# Side-chain swaps in a minibinder against holo-[acyl-carrier-protein] synthase

The target, holo-[acyl-carrier-protein] synthase from the Terrabacteria group: MIIGVGVDIVEITRIAKILAGRGDKFLQRIFTGKELEVMPLKPATVAGRFAAKEAVVKALGVGIGLISWQEIEIIKDKLGKPKVKLTGKALKRAKVLGIAKIHLSISHSKTQAVAYVIGEG

The starting binder, 84 residues long: DDDEKFQKLAKLLSNLSVDDGEEFYKKLSGKGLLSQEIIEAFYMAVIFYKQGKTDDAEDLVDILEVRLNDKQYEIAVKFAEKKN

This is the structural model for those sequences.
């Protein structure tokens, strides 16, 4: 049963500007240490992962700031597919909603990254 | 350059009252100049700063930095500057 959906679009050039300026501080606030160890830090990839975290927040039906960025961890599985791991308040919210699985897809154009999330119970 | 914009926005928001945040919300909602997501992030950041929840407020300022184009950034900053 589909319980929640979320979609988000991020301008890649905006991420590129942030990475050129205060990229390390931005990355450390948004991404876990594990994500930063394995994630290519190209603007398109970072934009896609940021969009994915936003899409998860939307699928959980919570307001901005009720869960932190690092409670949503996106790591590729052995097949190279991005998978979502929730912790803390994000996990608690998913359990309240009855979400057992989170499906994630990320795509890019030259200018935009898009992420789509389905929370399935 | 983008660190400078983040720090300026964070400083301005940290100095706003809750009433200022409510005024921003009311004045900008439905005007088409800023998305509702941006308006809510601005307001919630003000609330979190007044609660002493600086890390939570900065998470919301990160959203503003990613979402605001240059014109929208100037709208938000000019509002906040008038209240300081």
């Amino acid at each position: 049963m589909i319980i929640g959906v979320g979609v988000d679009i991020v301008e890649i050039t905006r991420i590129a500007k942030i990475l050129a300026g205060r990229g390390d501080k931005f990355l450390q606030r948004i991404f876990t240490g594990k994500e930063l160890e394995v994630m290519p830090l190209k603007p398109a990839t970072v934009a896609g992962r940021f969009a994915a975290k936003e899409a998860v927040v939307k699928a959980l039906g919570v307001g901005i700031g009720l869960i932190s960025w690092q409670e949503i961890e996106i790591i590729k599985d052995k097949l190279g597919k991005p998978k979502v791991k929730l912790t803390g308040k994000a996990l608690k919210r998913a359990k309240v909603l009855g979400i057992a699985k989170i499906h994630l897809s990320i795509s890019h154009s030259k200018t935009q990254a898009v992420a789509y999330v389905i929370g399935e119970g | 350059d983008d660190d400078e914009k983040f720090q300026k926005l964070a400083k301005l928001l940290s100095n706003l009252s809750v009433d200022d945040g409510e005024e921003f919300y009311k004045k900008l909602s439905g005007k088409g100049l800023l998305s509702q997501e941006i308006i809510e992030a601005f307001y919630m950041a003000v609330i979190f700063y007044k609660q002493g929840k600086t890390d939570d407020a900065e998470d919301l300022v990160d959203i503003l930095e990613v979402r605001l184009n240059d014109k929208q950034y100037e709208i938000a900053v000019k509002f906040a500057e008038k209240k300081n």

The site combines a hydrophobic patch with plenty of charge. Target Ile15, Ile18, Phe26, Phe50 and Trp69 supply nonpolar surface from helices, joined by Ile64 and Gly65 in a loop. Target Arg14, Lys17, Arg22, Lys25, Arg29 and Lys58 are positive, while Asp8 and Glu54 are negative.

All structures and binding outcomes here are computational estimates, and none has been measured. Each design changes the current lead, meaning the best binder so far.

## 1. Asp2 to Glu

Here Asp2 to Glu, in binder helix 1, raises predicted binding. Asp2 forms a salt bridge with target Arg14 and rests against Lys17. Glu2 bridges to target Lys17 instead and also reaches Ile18, while binder Asp59 gains a salt bridge to target Arg29. The extra methylene probably adds reach while keeping a charge suited to this basic helix. This design becomes the current lead.

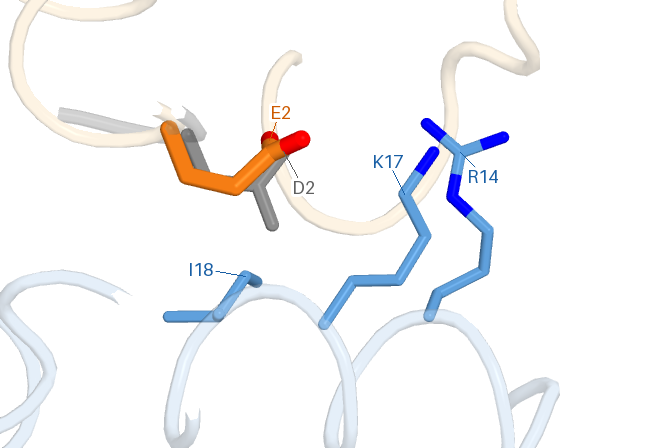
Binder Asp2 to Glu, with the old side chain gray, the new one orange, and target Arg14, Lys17 and Ile18 blue. In every panel, a dashed line is a polar contact in that particular model; the text goes by what most predictions agree on, which may be fewer bonds.

## 2. Arg67 to Val

The predicted outcome of Arg67 to Val, in binder helix 4, is a large loss of binding. Arg67 pairs with target Asp8 and Glu54 and hydrogen-bonds to the Ile9 backbone, despite the nearby positive Lys58. Short, uncharged valine can supply none of those bonds, which may be why the model cannot place this binder reliably. Arg67 stays.

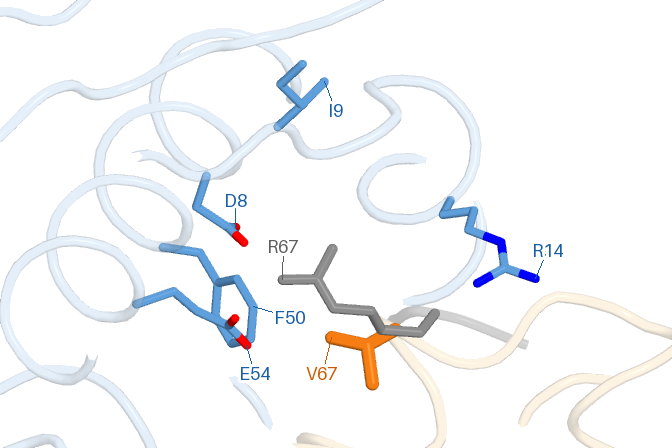
Binder Arg67 to Val, with target Asp8, Ile9 and Glu54.

## 3. Val66 to Trp

Swapped into the current lead, Val66 to Trp severely impairs modelled binding. From binder helix 4, valine nestles against target Ile15, Phe26 and Phe50. The tryptophan design has no dependable bound structure, but a reasonable inference is that the indole is too big for this hydrophobic pocket. The swap is dropped.

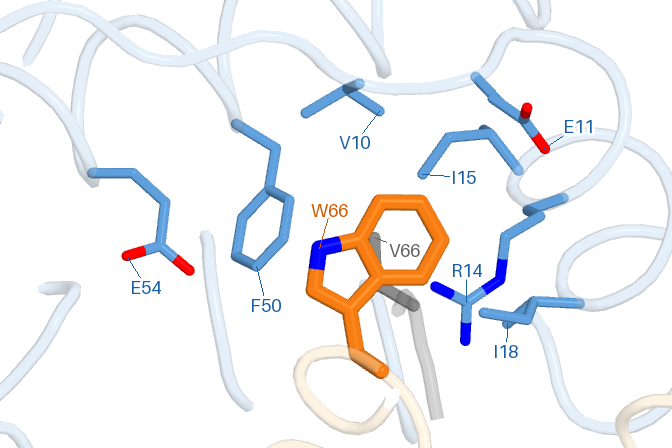
Binder Val66 to Trp, with target Val10, Ile15, Ile18 and Phe50.

## 4. Ile63 to Asn

Here Ile63 to Asn sharply lowers predicted binding. Ile63, also on binder helix 4, lies against target Glu54, Ile64 and Trp69. With asparagine the binding geometry is uncertain. Its small amide side chain probably offers too little surface to cover this part of the target. The current lead is unchanged.

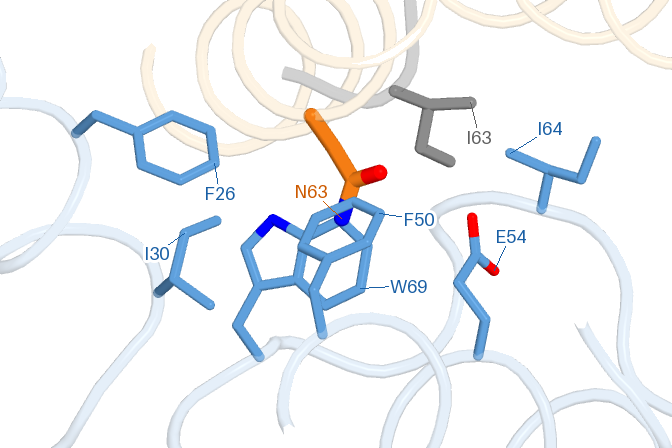
Binder Ile63 to Asn, laid onto the earlier design's pose, with target Glu54, Ile64 and Trp69.

## 5. Arg67 to Phe

For Arg67 to Phe, the computed outcome is a loss of binding, though a smaller one than with valine. Again the model settles on no trustworthy complex. The ring may replace some of arginine's bulk, but it cannot pair with target Asp8 and Glu54 or donate a hydrogen bond to Ile9. The binder keeps its arginine.

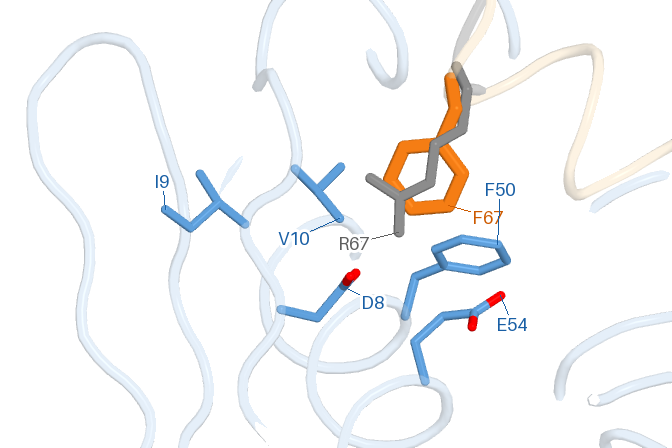
Binder Arg67 to Phe, with target Asp8, Ile9, Phe50 and Glu54.

## 6. Glu58 to Tyr

Introduced into helix 4 of the current lead, Glu58 to Tyr leaves expected binding about the same. Glutamate meets target Arg29 through packing, a salt bridge and a backbone hydrogen bond, whereas tyrosine keeps only the packing. The charge may be dispensable because binder Asp59 and Asp62 can pair with the same arginine. The swap is not carried forward.

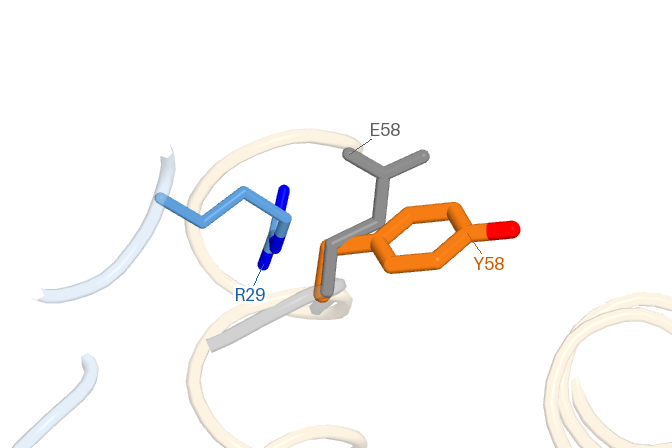
Binder Glu58 to Tyr, with target Arg29.

## 7. Leu68 to Met

Here Leu68 to Met, in the loop after binder helix 4, raises computed binding. The local contacts do not explain it: leucine has a backbone hydrogen bond to target Arg14, which methionine only grazes. The benefit may arise elsewhere, since binder Phe6 now touches target Arg22, and binder Asp62 gains a salt bridge to that arginine and packing against target Arg29. Met68 joins the current lead.

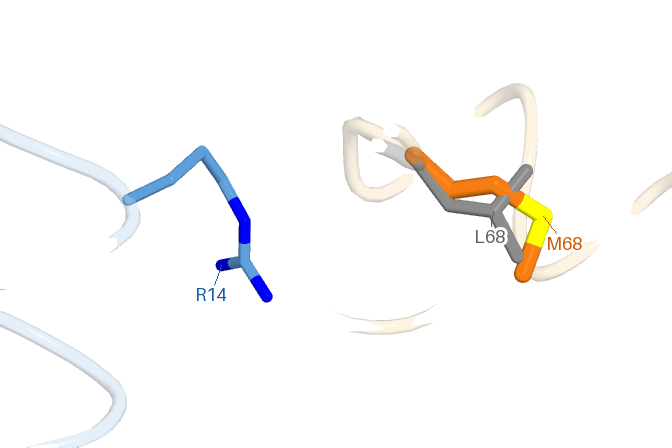
Binder Leu68 to Met, with target Arg14.

## 8. Glu65 to Ser and Val66 to Leu

The joint outcome of Glu65 to Ser and Val66 to Leu, both in binder helix 4, is a large predicted loss of binding. Glu65 has a backbone hydrogen bond to target Arg14, contact with Ile18 and a salt bridge to Arg22, while serine merely brushes Arg14.

Binder Leu66 keeps target Ile15 and Phe50 and adds Ile18 and a backbone bond to Arg14, but loses Phe26. Salt bridges to target Lys25 and Lys58 also disappear. This design alone cannot apportion the blame, and neither swap is kept.

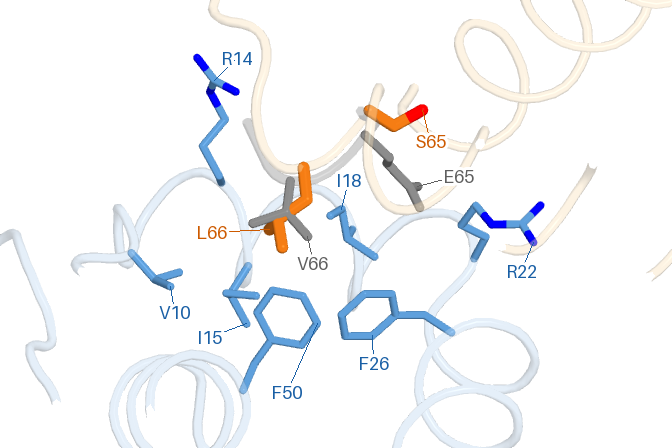
Binder Glu65 to Ser and Val66 to Leu, with target Arg14, Ile15, Ile18, Arg22, Phe26 and Phe50.

## 9. Asp3 to Ser

Placed in helix 1 of the current lead, Asp3 to Ser impairs predicted binding. Aspartate leans on target Arg22 and pairs with Lys25, whereas serine hardly reaches Arg22. Binder Phe6, Asp62 and Glu65 each lose an interaction with that arginine too, suggesting that Asp3 helps hold this charged cluster together. Asp3 stays.

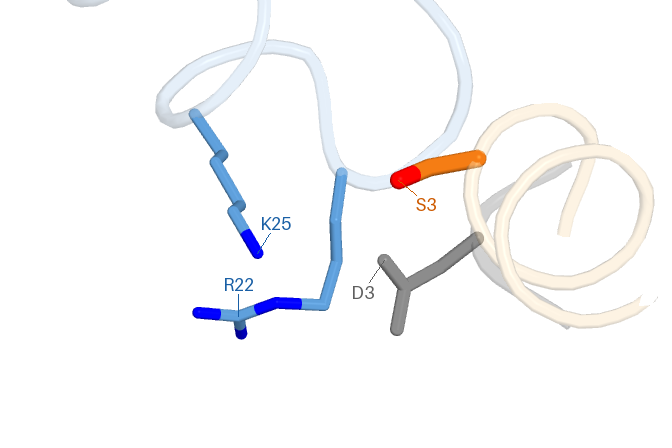
Binder Asp3 to Ser, with target Arg22 and Lys25.

## 10. Asp56 to Gln

Here Asp56 to Gln, in binder helix 4, raises modelled binding. Aspartate makes only glancing contact with Gly65 and Ser68 in the target loop, while glutamine settles against Gly65. Glycine leaves its backbone accessible, and a longer, neutral side chain plausibly lies on it more comfortably. This design takes over as the current lead.

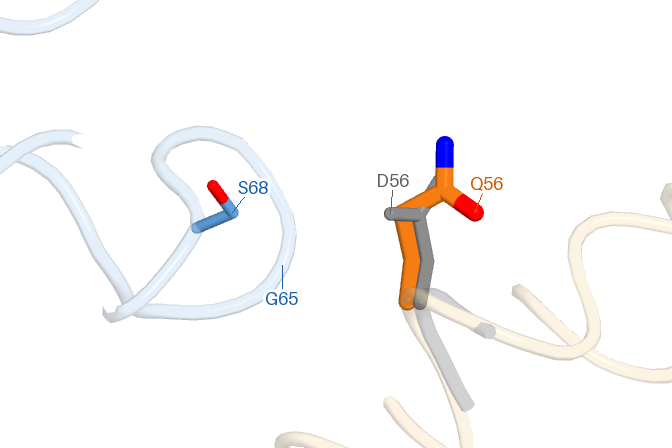
Binder Asp56 to Gln, with target Gly65 and Ser68.

## 11. Val66 to Trp

On the updated lead, the outcome of Val66 to Trp is again a large loss in predicted binding. Valine now contacts target Val10 as well as Ile15, Phe26 and Phe50, and tryptophan yields no credible placement. Binder Met68 and Gln56 apparently do nothing to make room for it, so valine remains.

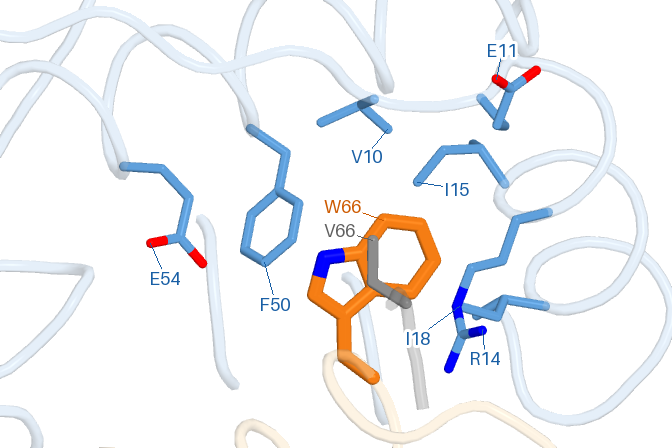
Binder Val66 to Trp, with target Val10, Ile15, Ile18 and Phe50.

## 12. Val66 to Leu

Swapped in alone, Val66 to Leu greatly impairs computed binding. Leucine keeps target Val10, Ile15 and Phe50 but trades Phe26 for Ile18. Farther away, binder Gln56 leaves target Gly65, and binder Glu37 loses its salt bridge to target Lys58. One extra carbon seems enough to shift how the binder sits, and it could account for the loss in design 8 without any help from binder Ser65. The swap is discarded.

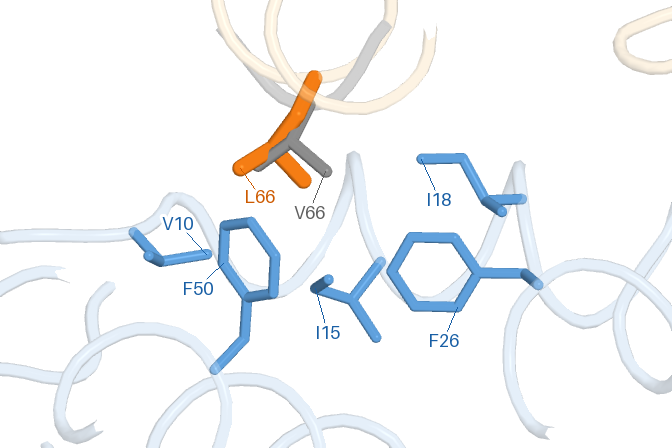
Binder Val66 to Leu, with target Val10, Ile15, Ile18, Phe26 and Phe50.

## 13. Glu2 to Asn and Asp3 to Leu

Here Glu2 to Asn together with Asp3 to Leu lowers predicted binding steeply. Binder Glu2 currently pairs with target Arg14 and lies along Lys17 and Ile18, while asparagine only skims the latter two. Binder Leu3 retains target Arg22 but gives up aspartate's salt bridge to Lys25. Removing two acids from opposite a basic surface is the likely cause, although their shares cannot be separated. Both acids stay.

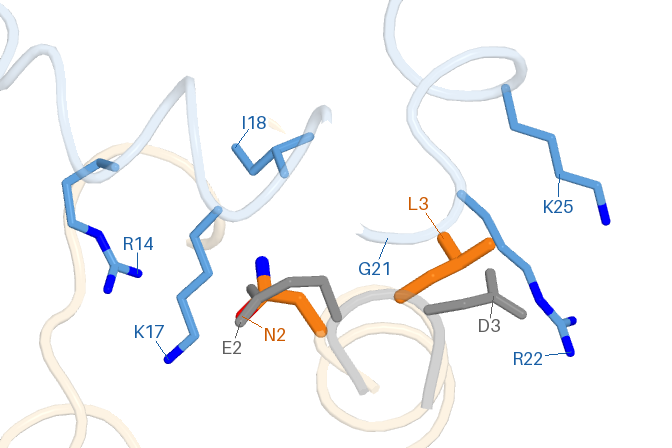
Binder Glu2 to Asn and Asp3 to Leu, with target Arg14, Lys17, Ile18, Arg22 and Lys25.

## 14. Glu2 to Tyr

The modelled outcome of Glu2 to Tyr is weaker binding. Tyrosine still touches target Lys17 but loses Ile18 and the salt bridge to Arg14. Neighbouring binder Asp3 also loses its bridge to target Lys25. Read alongside design 1, this suggests that extra reach helps when it comes with a negative charge. Glu2 is retained.

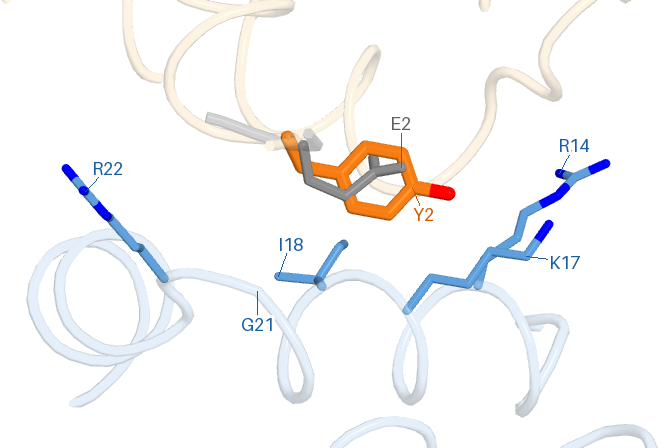
Binder Glu2 to Tyr, with target Arg14, Lys17 and Ile18.

## 15. Ile63 to His

Made in the current lead, Ile63 to His does not appreciably alter predicted binding. Isoleucine contacts target Glu54, Ile64 and Trp69. Histidine keeps Trp69, loses Ile64 and hydrogen-bonds to Glu54. The position therefore tolerates some polarity, perhaps because a ring provides packing surface that asparagine lacks. With no clear gain, the swap is set aside.

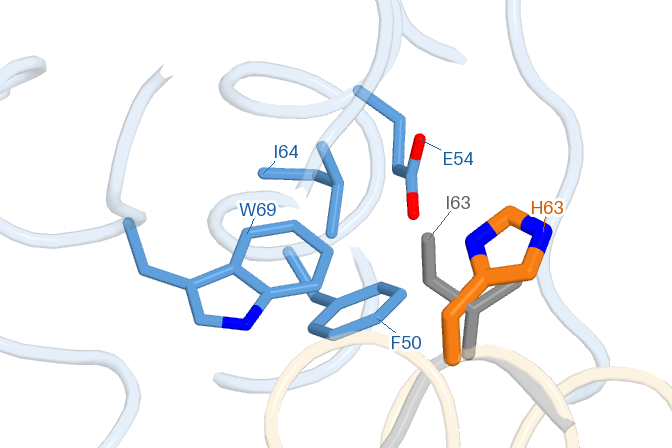
Binder Ile63 to His, with target Phe50, Glu54, Ile64 and Trp69.

## 16. Glu37 to Trp

Here Glu37 to Trp, in binder helix 3, lowers expected binding. Glutamate sits near the like-charged target Asp8 but forms a salt bridge with Lys58. Tryptophan hydrogen-bonds to target Glu54 and rests on Lys58 and Ile64. Those contacts look reasonable, so the cost may lie in the missing salt bridge or in packing lost by binder Gln56, Asp62 and Ile63. Glu37 stays.

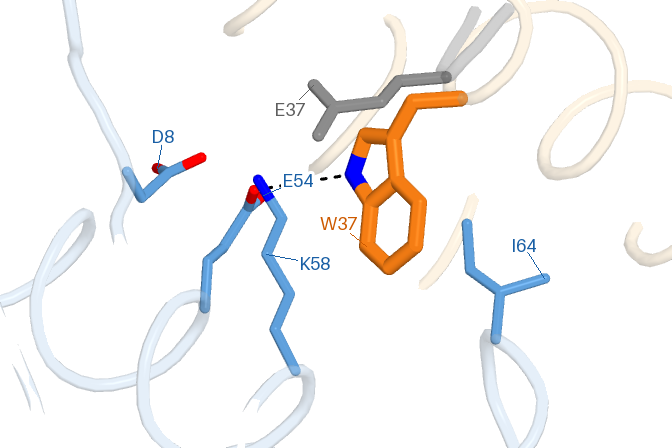
Binder Glu37 to Trp, with target Asp8, Glu54, Lys58 and Ile64.

## 17. Phe48 to Leu and Ile63 to Leu

The outcome of Phe48 to Leu with Ile63 to Leu is an improvement in predicted binding. On binder helix 3, Leu48 keeps phenylalanine's contact with target Gly65 but lets go of target Leu66. Binder Leu63 keeps target Trp69 and exchanges Glu54 and Ile64 for Phe50.

Binder Asp59 gains a backbone hydrogen bond to target Trp69, although binder Arg67 loses its bonds to target Ile9 and Glu54. A better fit against the aromatic residues may outweigh that cost, but neither swap can be credited alone. Both enter the current lead.

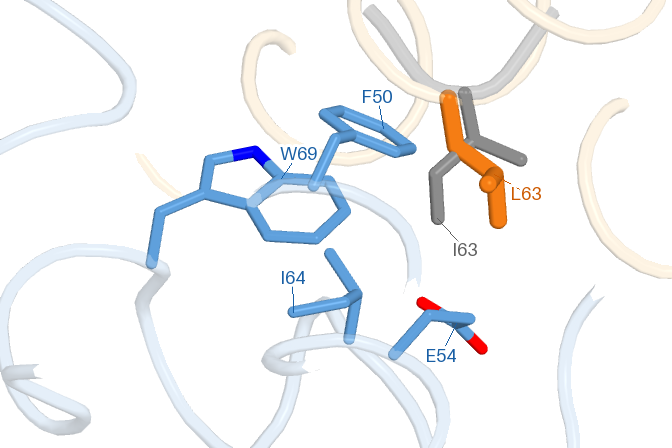
Binder Ile63 to Leu, with target Phe50, Glu54, Ile64 and Trp69.

## 18. Glu65 to Met

Swapped into the current lead, Glu65 to Met boosts computed binding. Methionine preserves the backbone hydrogen bond to target Arg14 but loses the Ile18 contact and the Arg22 salt bridge, so its own contacts do not explain the gain. Changes elsewhere may help: binder Asp3 now pairs with target Arg22, and binder Met44 meets target Ile64. Met65 is carried forward.

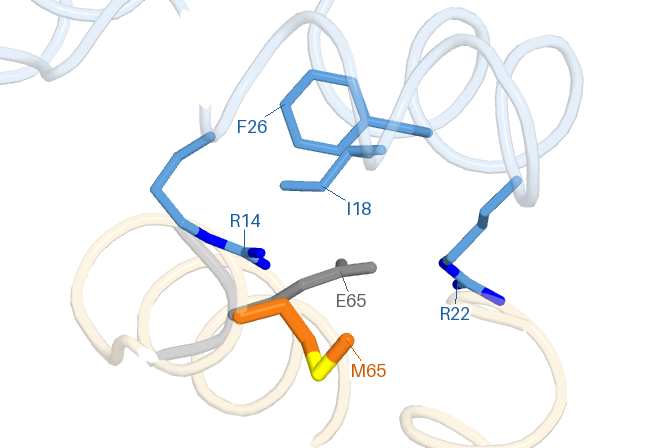
Binder Glu65 to Met, with target Arg14, Ile18, Arg22 and Phe26.

## 19. Asp62 to Lys

Here Asp62 to Lys, in binder helix 4, drastically lowers predicted binding. Aspartate bridges target Arg22 and Arg29 and sits against Phe26. Lysine would put a positive charge between two arginines, and that repulsion probably explains why no convincing complex emerges. Asp62 stays.

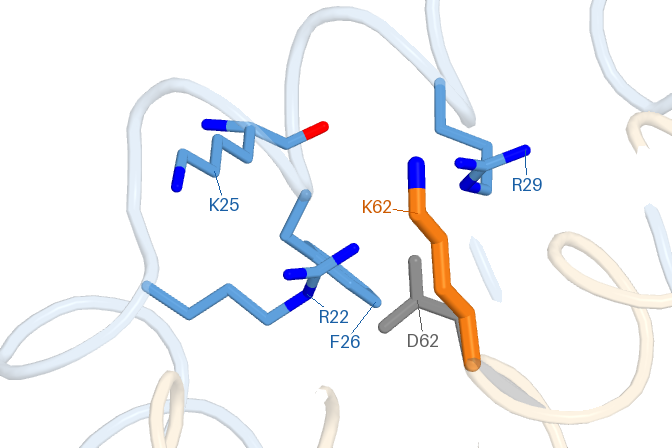
Binder Asp62 to Lys, laid onto the earlier design's pose, with target Arg22, Lys25, Phe26 and Arg29.

## The best design overall

Design 18 ranks highest, with this sequence: DEDEKFQKLAKLLSNLSVDDGEEFYKKLSGKGLLSQEIIEAFYMAVILYKQGKTDQAEDLVDLLMVRMNDKQYEIAVKFAEKKN

It differs from the start by Glu2, Leu48, Gln56, Leu63, Met65 and Met68. Its predicted binding is far better, and its interface is modelled with confidence. In this complex, binder Arg67 again bonds to target Asp8, Ile9 and Glu54, and binder Met65 and Met68 both make backbone hydrogen bonds to target Arg14.

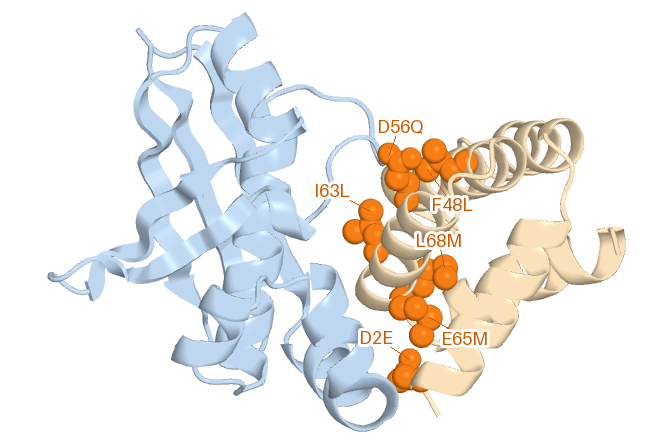
The whole final complex, with the target pale blue, the binder pale orange and the side chains that differ from the start as orange spheres.

## What this target wants from a binder

The predictions favor an interface built on binder helix 4, with closely fitted hydrophobic residues. Position 66 prefers valine against target Ile15, Phe26 and Phe50, and even leucine is very costly. Position 63 seems to need enough bulk to cover target Trp69: isoleucine and histidine serve about equally, and leucine appears in the best design alongside binder Leu48.

Around that core, they favor complementary charges. Binder Arg67 meets target Asp8 and Glu54, binder Asp62 spans target Arg22 and Arg29, and binder Glu2 and Asp3 face the basic stretch from target Arg14 to Lys25. Not every acid is needed, since binder position 58 tolerates tyrosine and position 56 does better with glutamine. Methionine is favored at binder positions 65 and 68, for less clear reasons.

On the binder, the predictions argue against enlarging Val66, putting asparagine at 63 or tryptophan at 37, replacing Arg67 with a hydrophobic residue, neutralizing Glu2 or Asp3, and reversing the charge at 62.